Nanobody mutations at a helix-and-loop site on a DJ-1/PfpI domain

The site posed a problem of mixed chemistry: small, nonpolar helical side chains and exposed backbone lay among charged residues. A binder had to cover the nonpolar surface while leaving the polar groups with suitable partners. The target was a DJ-1/PfpI domain-containing protein from Ustilaginaceae, and the binder was a 120-residue nanobody.

Target sequence: MSEQNGKKLAVGIVLYDGVTQLDYIGPLTAFAPHFRTYLLHHTLDAVTTDIDAVMALPTATFDQVDQVDILMVPGAPNKHINRLLCDTRFLAQLRRLGSGAQYITSVCTGSLLLARAGLLDGFKATSHWSALEVLAAMGIETVKQRVVHDRNRITAGGVTAGIDFGLTLLEKLKGIDAAKLTQLMMEYDPAPPINAGSPEGAGEKLTAFARQSSKKDVDEGIRIVATPAPL

Starting nanobody: QVQLVESGGGLVQAGGSLRLSCAASGFISNPNLMGWYRQAPGKQRELVAAIEVLGYAVYADFVEGRFTISRGNAKNTVYLQMNSLSVEDTAVYYCATTAITSRKVREFYWGQGTQVTVSS

Predicted starting complex, target first:
């Protein structure tokens, strides 16, 4: 492991209205001692999240940042993703930042935004378990794993998988000792009190109920990507 | 080169049924998304139904349960079963598939279309 990379790498975390705050806060907690972090949006105005009581404050605009070393795109509930799948200005910024980055990464449904921007073509990837069909509809080879690592694309599953992703990337870039210390200080040693964190653990009935509640927005996402759109 | 060949169109009375078929051939060995689209005169081409490589199908709202998209035994064939047809379903129906080109750009490849005409 090389300790000679003394310069802090820059992480660009993309914010947008309706973002799932835990998708980016998890990996940010792992990253913060080790990397320079930008929270990026079109403006510096506060951004809404999936939690009414929580707003996110961008630290830079897209136009203020020419290049990042790591692009990280968090997800959101599918209705907000669907809006962004149609947002050519937003997608152009993802494509720009991704083309200059060493690593192109996502958490949850953020991989749908990377795929729409053309940044996952030819790569294996994952998403939130409920949105894998949308990713597949864009021609991406989907893998049901918590963190999928394919060359310089790293995509994580839903929400808390972002913590696993953050520690995995930290190990890769700063070595195992930095990753172990960070994991220890986060006390990241989960002991879930119930076993429903995946479709297998939750069982067929609960999984079907959850799919039904999101079905309308998932189907709309597939209809969007099935329709030609200019980029 | 991708080639798409549609068949099964024609004239049908309102309330009737048609089955459209489409076969894709050429350089795409495993189409990730295949779909049916339609265009009535003076209207934009619109999605009717699509099916992705994992077998998940989606439909436009106007289908209202009347049509079913399916894949054939070969991955490169798609069908559209159209029931309870009405005059509003009159259009040219196109089969399409998507591919990632050597330039890593997602493109839609279209068939020539097949006319469906529903008489009252």

All structures were computed, and every effect on binding came from a calculated assessment of the interface rather than a measurement. Numbering ran sequentially along each chain, not by an antibody scheme. Each variant was made from the incumbent, the best design up to that point.

Variant 1, p.Leu33Ala in CDR1 with p.Phe108Tyr in CDR3, was a far poorer predicted binder than the starting design. Both original side chains had touched target Ala226, with Phe108 also covering Thr227 and Pro228. The variant could not be placed reliably. Shrinking one side chain and adding a hydroxyl to the other may have spoiled this largely nonpolar patch.

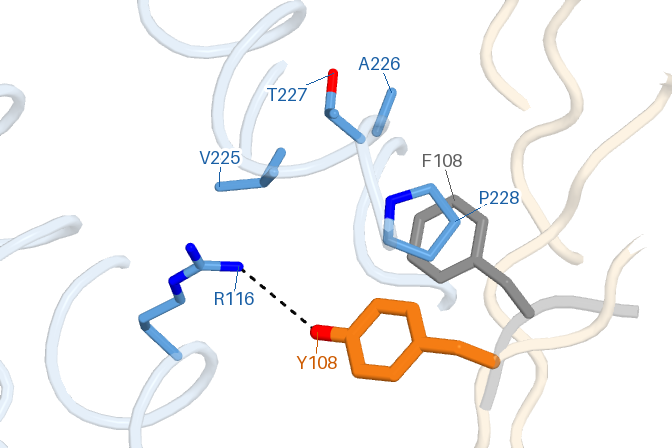
The p.Phe108Tyr site near target Ala226, Thr227 and Pro228, with the old side chain gray, the new one orange and target residues blue. Only one of the repeated predictions is pictured each time, with dashes for its possible hydrogen bonds; the text counts only contacts that most of the models share.

Variant 2 combined p.Lys104Gly, p.Glu107Lys and p.Phe108Trp in CDR3, and predicted binding was stronger. Trp108 kept the contacts with target Ala226, Thr227 and Pro228, while positions 104 and 107 still made little or no contact. Binder Leu33 gained target Ala137, and binder Tyr56 lost target Glu133. The broader indole ring was a plausible cause of the gain, though it was not isolated. All three mutations were carried forward.

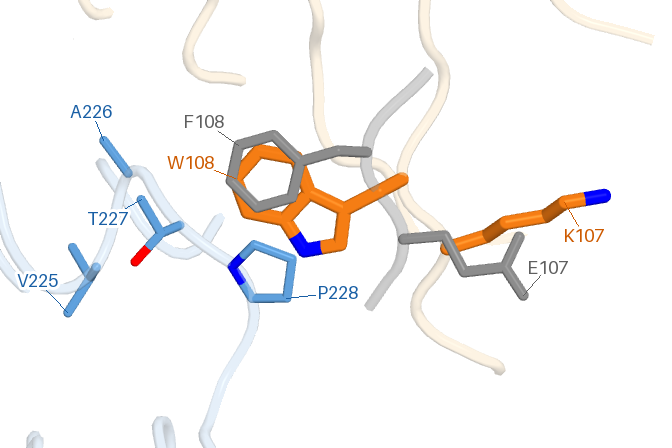
The p.Phe108Trp and p.Glu107Lys sites, with target Val225 through Pro228.

With p.Tyr56Arg and p.Val58Ala in CDR2, plus p.Gly104Pro, variant 3 was a poorer predicted binder. Arg56 replaced the tyrosine's hydrogen bond to target Asp219 with a salt bridge, but also approached the like charge of target Arg211. Ala58 no longer reached target Arg223, and Pro104 stayed peripheral. Repulsion and lost packing may have outweighed the new ion pair.

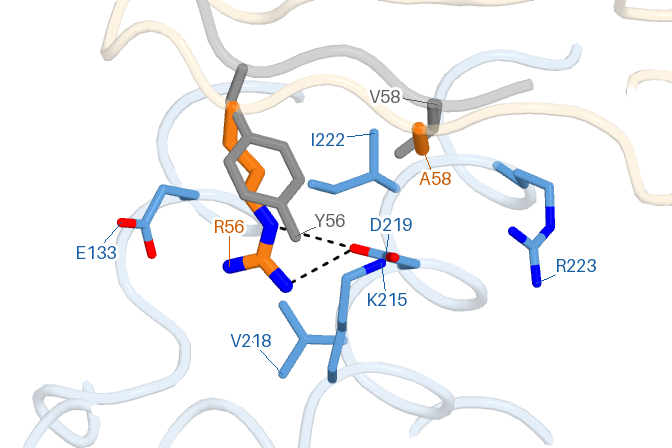
The p.Tyr56Arg and p.Val58Ala sites, with target Glu133, Asp219, Ile222 and Arg223.

Variant 4 carried p.Tyr59Leu in CDR2 and p.Trp108Arg, and predicted binding was much weaker. No dependable pose emerged. Tyr59 had bonded to target Arg223 through its backbone, which leucine could in principle also do. Suspicion therefore fell more on the flexible, charged arginine replacing a ring against target Ala226 through Pro228.

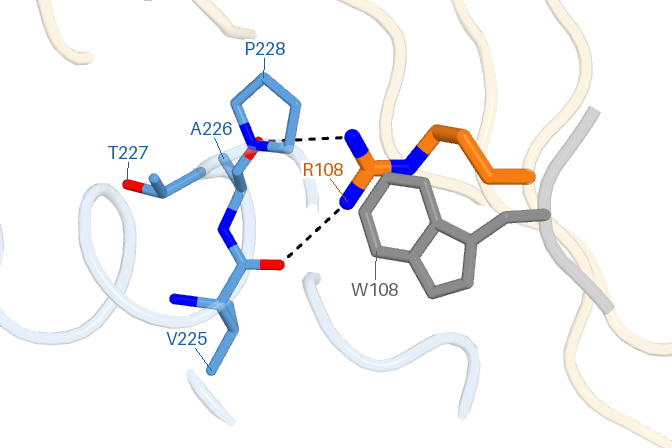
The p.Trp108Arg site beside target Val225 through Pro228.

The CDR3 mutations p.Thr98Val and p.Trp108Leu made variant 5 a far poorer predicted binder. Thr98 had only grazed target Ala137, whereas Trp108 had lain across target Ala226 through Pro228. The new complex was too uncertain to interpret, but leucine may have lacked the broad, flat face that suited this patch.

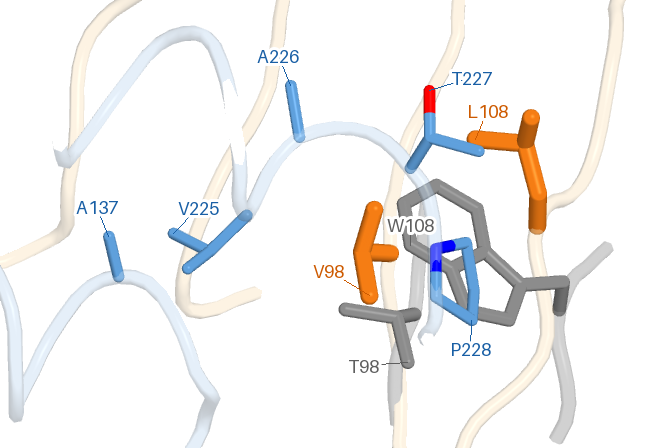
The p.Trp108Leu and p.Thr98Val sites, with target Ala137 and Val225 through Pro228.

Variant 6, p.Glu52Asn in CDR2 with p.Ile100Pro in CDR3, was a better predicted binder and became the incumbent. Glu52 had made no steady contact in the previous incumbent. Asn52 hydrogen-bonded to target Glu133, including its backbone, and rested against Ala136 and Ala137, while Pro100 gave up the contact with target Asp121. A neutral amide probably suited the neighborhood of Glu133 better than another carboxylate, although the proline's share was unknown.

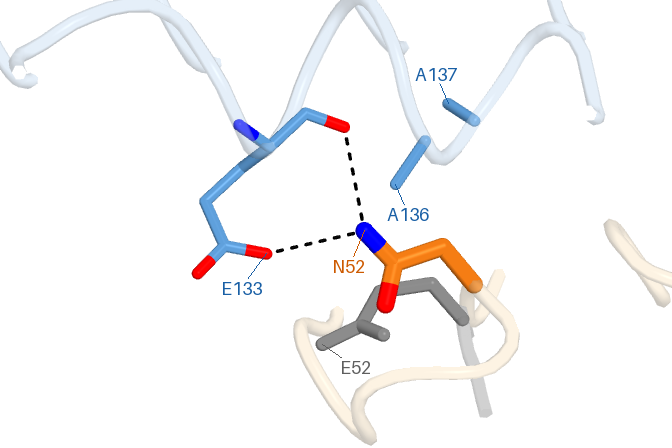
The p.Glu52Asn site near target Glu133, Ala136 and Ala137.

Variant 7 introduced p.Pro31Val in CDR1 and p.Ser102Pro in CDR3, giving stronger predicted binding. Val31 reached target Gly139, where proline had made no lasting contact. Position 102 stayed off the target, so any contribution was presumably indirect, perhaps through a stiffer loop. Both mutations were kept.

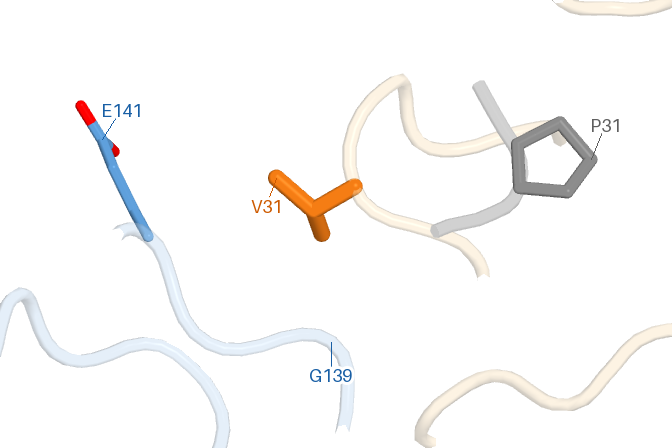
The p.Pro31Val site near target Gly139 and Glu141, with the old binder laid onto the new pose.

For variant 8, p.Tyr56Lys with p.Val58Trp, predicted binding was far weaker. Tyr56 had hydrogen-bonded to target Asp219 and leaned on Glu133 and Ile222, while Val58 had fitted against target Asp219, Ile222 and Arg223. With no trustworthy pose, loss of the ring at 56 and crowding at 58 remained conjectures.

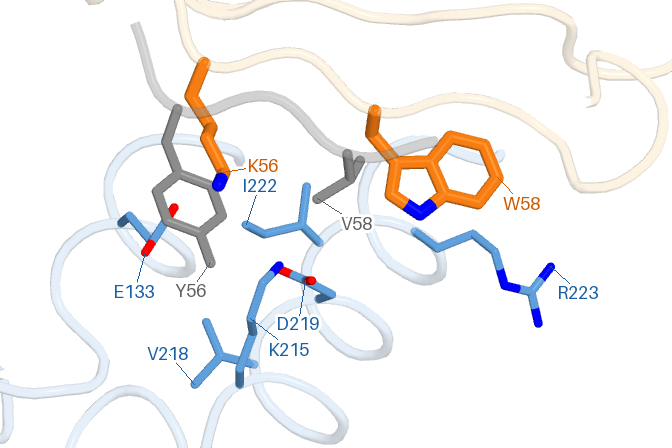
The p.Tyr56Lys and p.Val58Trp sites, with target Glu133, Asp219, Ile222 and Arg223.

Variant 9 paired p.Val58Ile with p.Arg106Gly in CDR3 and was a much poorer predicted binder. Its placement was unresolved. Arg106 had formed a salt bridge with target Asp121 and a hydrogen bond to the backbone of Met138, and glycine had no side chain to supply either. That loss seemed the likelier cause, but extra bulk at 58 could also have mattered.

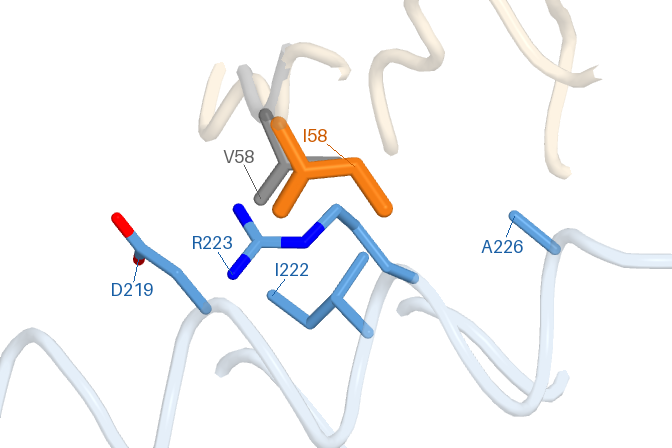
The p.Val58Ile site near target Asp219, Ile222 and Arg223, with the variant laid onto the earlier design's pose.

In variant 10, p.Ile28Thr in CDR1 and the reversion p.Pro100Ile gave a better predicted binder. The local contacts did not explain why: position 28 stayed off the target, and Ile100 touched target Asp121, as Pro100 had by then come to do. Elsewhere, binder Asn32 gained target Ala136, binder Leu33 gained target Ile222, and binder Tyr56 added a hydrogen bond to target Lys215. Binder Val31 and Asn52 lost contacts, suggesting that the interface had resettled. This variant became the incumbent.

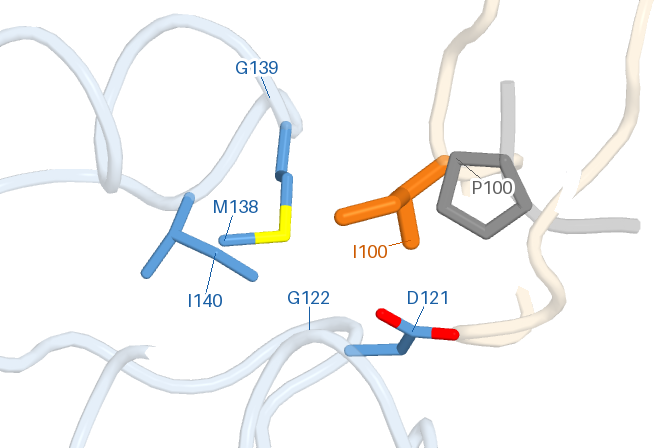
The p.Pro100Ile site near target Asp121, Gly122 and Met138 through Ile140.

Variant 11 combined p.Val58Ala with p.Trp108Phe, and predicted binding was much weaker. Each residue had appeared in an earlier design with a defined interface, yet here no credible pose was found. Trimming side chains against both target Arg223 and the Ala226 through Pro228 patch may have removed too much packing at once.

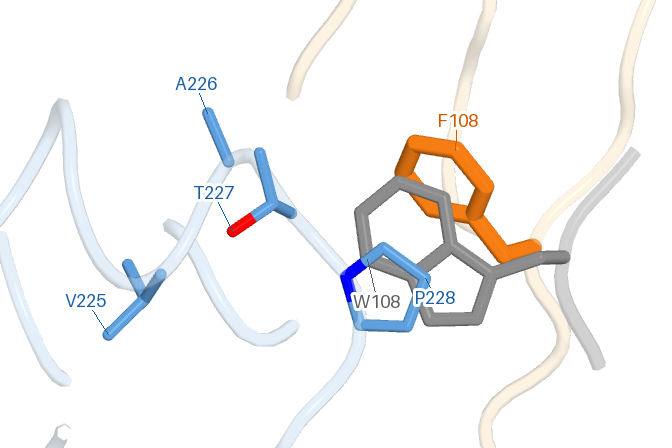
The p.Trp108Phe site beside target Val225 through Pro228, with the variant laid onto the earlier design's pose.

With p.Leu33Met and p.Ile100Ser, variant 12 was a far poorer predicted binder. Met33 kept target Ala137 and Ala226 but lost Ile222, and Ser100 scarcely reached target Asp121. Binder Trp108 also lost target Thr227, and renewed contacts from binder Asn52 did not compensate. The branched leucine may have fitted better between the two target helices, though its effect was not separated from that of position 100.

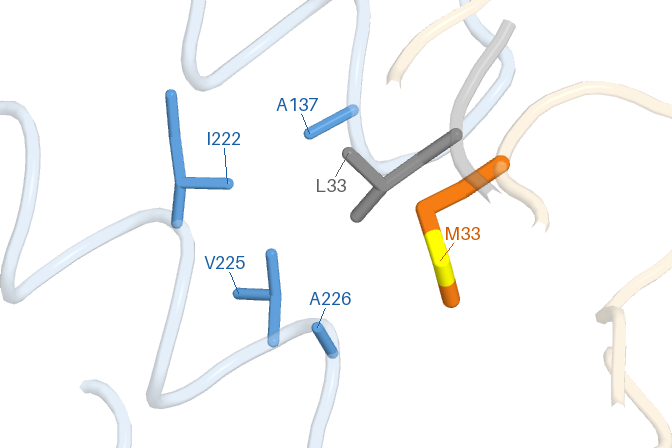
The p.Leu33Met site among target Ala137, Ile222, Val225 and Ala226.

Variant 13 carried p.Asn32Ile in CDR1 and p.Leu54Ile in CDR2, and predicted binding was weaker. Position 32 exchanged target Ala136 for Gly139, while position 54 had no steady partner before or after. Binder Leu33 lost target Ile222, although framework Trp110 gained target Pro228. A side chain branched close to the backbone at 32 may have displaced its neighbor.

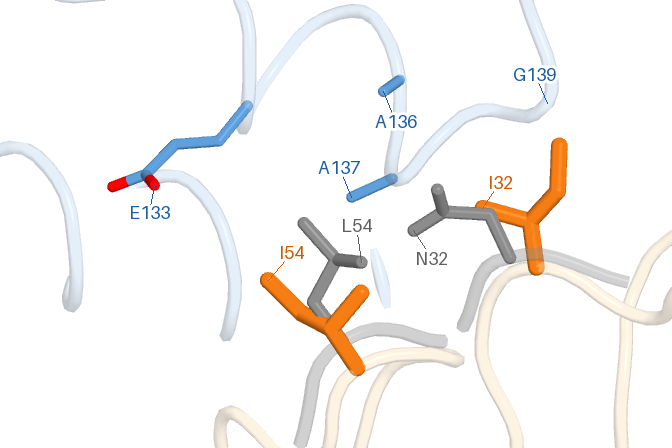
The p.Asn32Ile and p.Leu54Ile sites, with target Glu133, Ala136, Ala137 and Gly139.

The mutations p.Tyr56Met and p.Tyr59Met made variant 14 a much poorer predicted binder. Met56 touched only target Glu133, forfeiting the hydrogen bonds to Lys215 and Asp219 and the packing against Ile222. Methionine lacked the hydroxyl and ring that had apparently served this helix. Position 59 also lost its backbone hydrogen bond to target Arg223, suggesting that CDR2 had shifted.

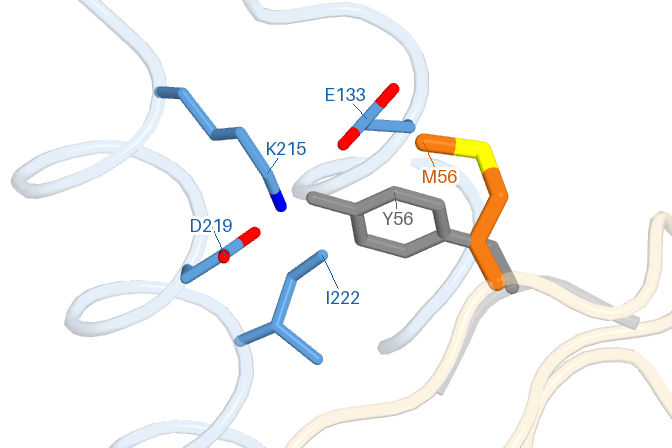
The p.Tyr56Met site near target Glu133, Lys215, Asp219 and Ile222.

For variant 15, p.Val31Ala with p.Arg106Lys, predicted binding was weaker. Neither residue at 31 held a steady contact. Lys106 kept the hydrogen bond to the backbone of target Met138 but lost the salt bridge with Asp121, and the binder's contacts from Leu33 to target Ile222 and from Tyr56 to target Lys215 also disappeared. Positive charge alone seemed insufficient, perhaps because arginine's longer, forked side chain could engage two partners at once.

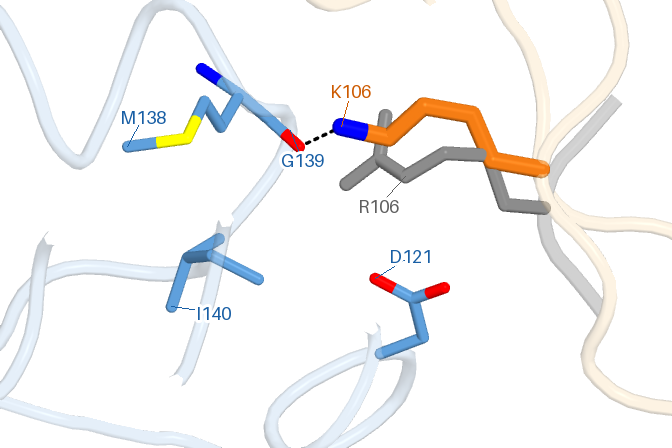
The p.Arg106Lys site near target Asp121 and Met138 through Ile140.

Variant 16, p.Gly104Ser with p.Arg106Phe, was a far poorer predicted binder, and its pose could not be established. Gly104 had only brushed target Asp121. Phenylalanine could reproduce neither of arginine's polar links to target Asp121 and Met138, a likely explanation, although serine might also have altered the loop.

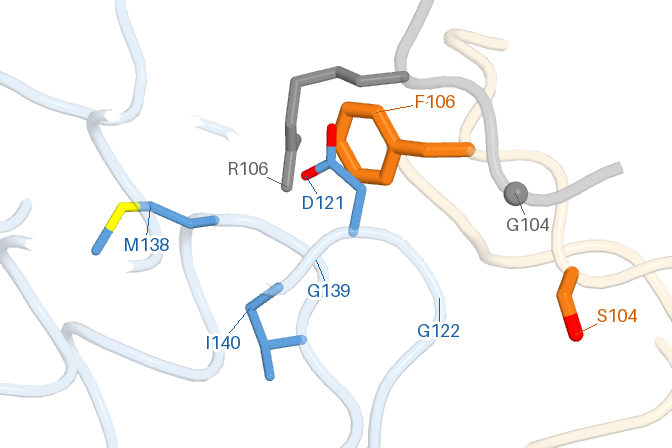
The p.Arg106Phe and p.Gly104Ser sites, with target Asp121, Gly122 and Met138.

Variant 17 introduced p.Asn32Gly and p.Leu54Phe, and predicted binding was essentially unchanged. Gly32 largely let go of target Ala136, and Phe54 took up that contact. Binder Asn30 and Leu33 gained hydrogen bonds to the target backbone at Gly139 and Ala137, respectively, but Leu33 lost target Ile222 and binder Tyr56 lost its bond to target Lys215. Gains and losses appeared to cancel, and the incumbent stayed.

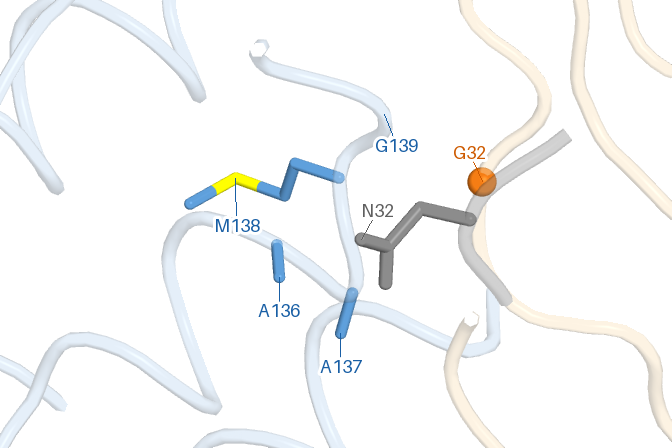
The p.Asn32Gly site near target Ala136 through Gly139, with the old binder laid onto the new pose.

The best design overall was variant 10, a far better predicted binder than the start, with a confidently modelled interface. It carried p.Ile28Thr, p.Pro31Val, p.Glu52Asn, p.Ser102Pro, p.Lys104Gly, p.Glu107Lys and p.Phe108Trp.

Final nanobody: QVQLVESGGGLVQAGGSLRLSCAASGFTSNVNLMGWYRQAPGKQRELVAAINVLGYAVYADFVEGRFTISRGNAKNTVYLQMNSLSVEDTAVYYCATTAITPRGVRKWYWGQGTQVTVSS

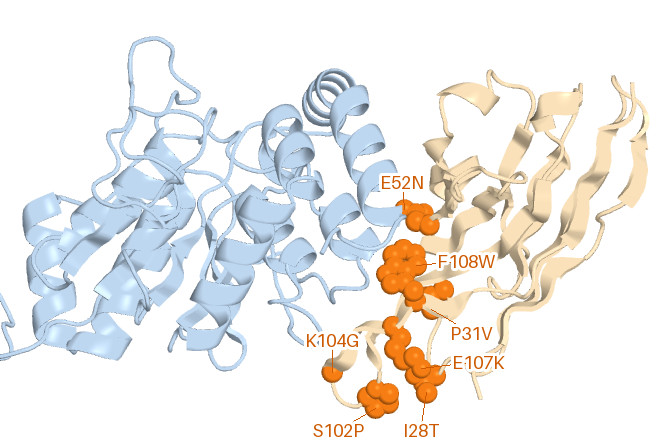
The whole final complex, with the target pale blue, the binder pale orange and side chains that differ from the start as orange spheres.

The predictions favored a nonpolar center flanked by well-placed polar groups. In that center, binder Trp108 laid a broad ring over target Ala226 through Pro228, binder Leu33 spanned target Ala137, Ile222 and Ala226, and the binder's compact Val58 sat against target Asp219, Ile222 and Arg223. Framework Tyr37 and Leu47, never varied, also met target Ala226, and the backbone of binder Tyr59 bonded to target Arg223. On one flank, the models preferred tyrosine at binder position 56, offering both packing and hydrogen bonds around target Lys215 and Asp219. On the other, they preferred arginine at 106, linking target Asp121 to the Met138 backbone, with the binder's nonpolar Ile100 alongside.

The predictions disfavored variants that shrank or charged position 108, resized 58, or replaced Leu33, Tyr56 or Arg106, even with similar residues. Because every variant changed several positions, these preferences remained inferences from recurring patterns.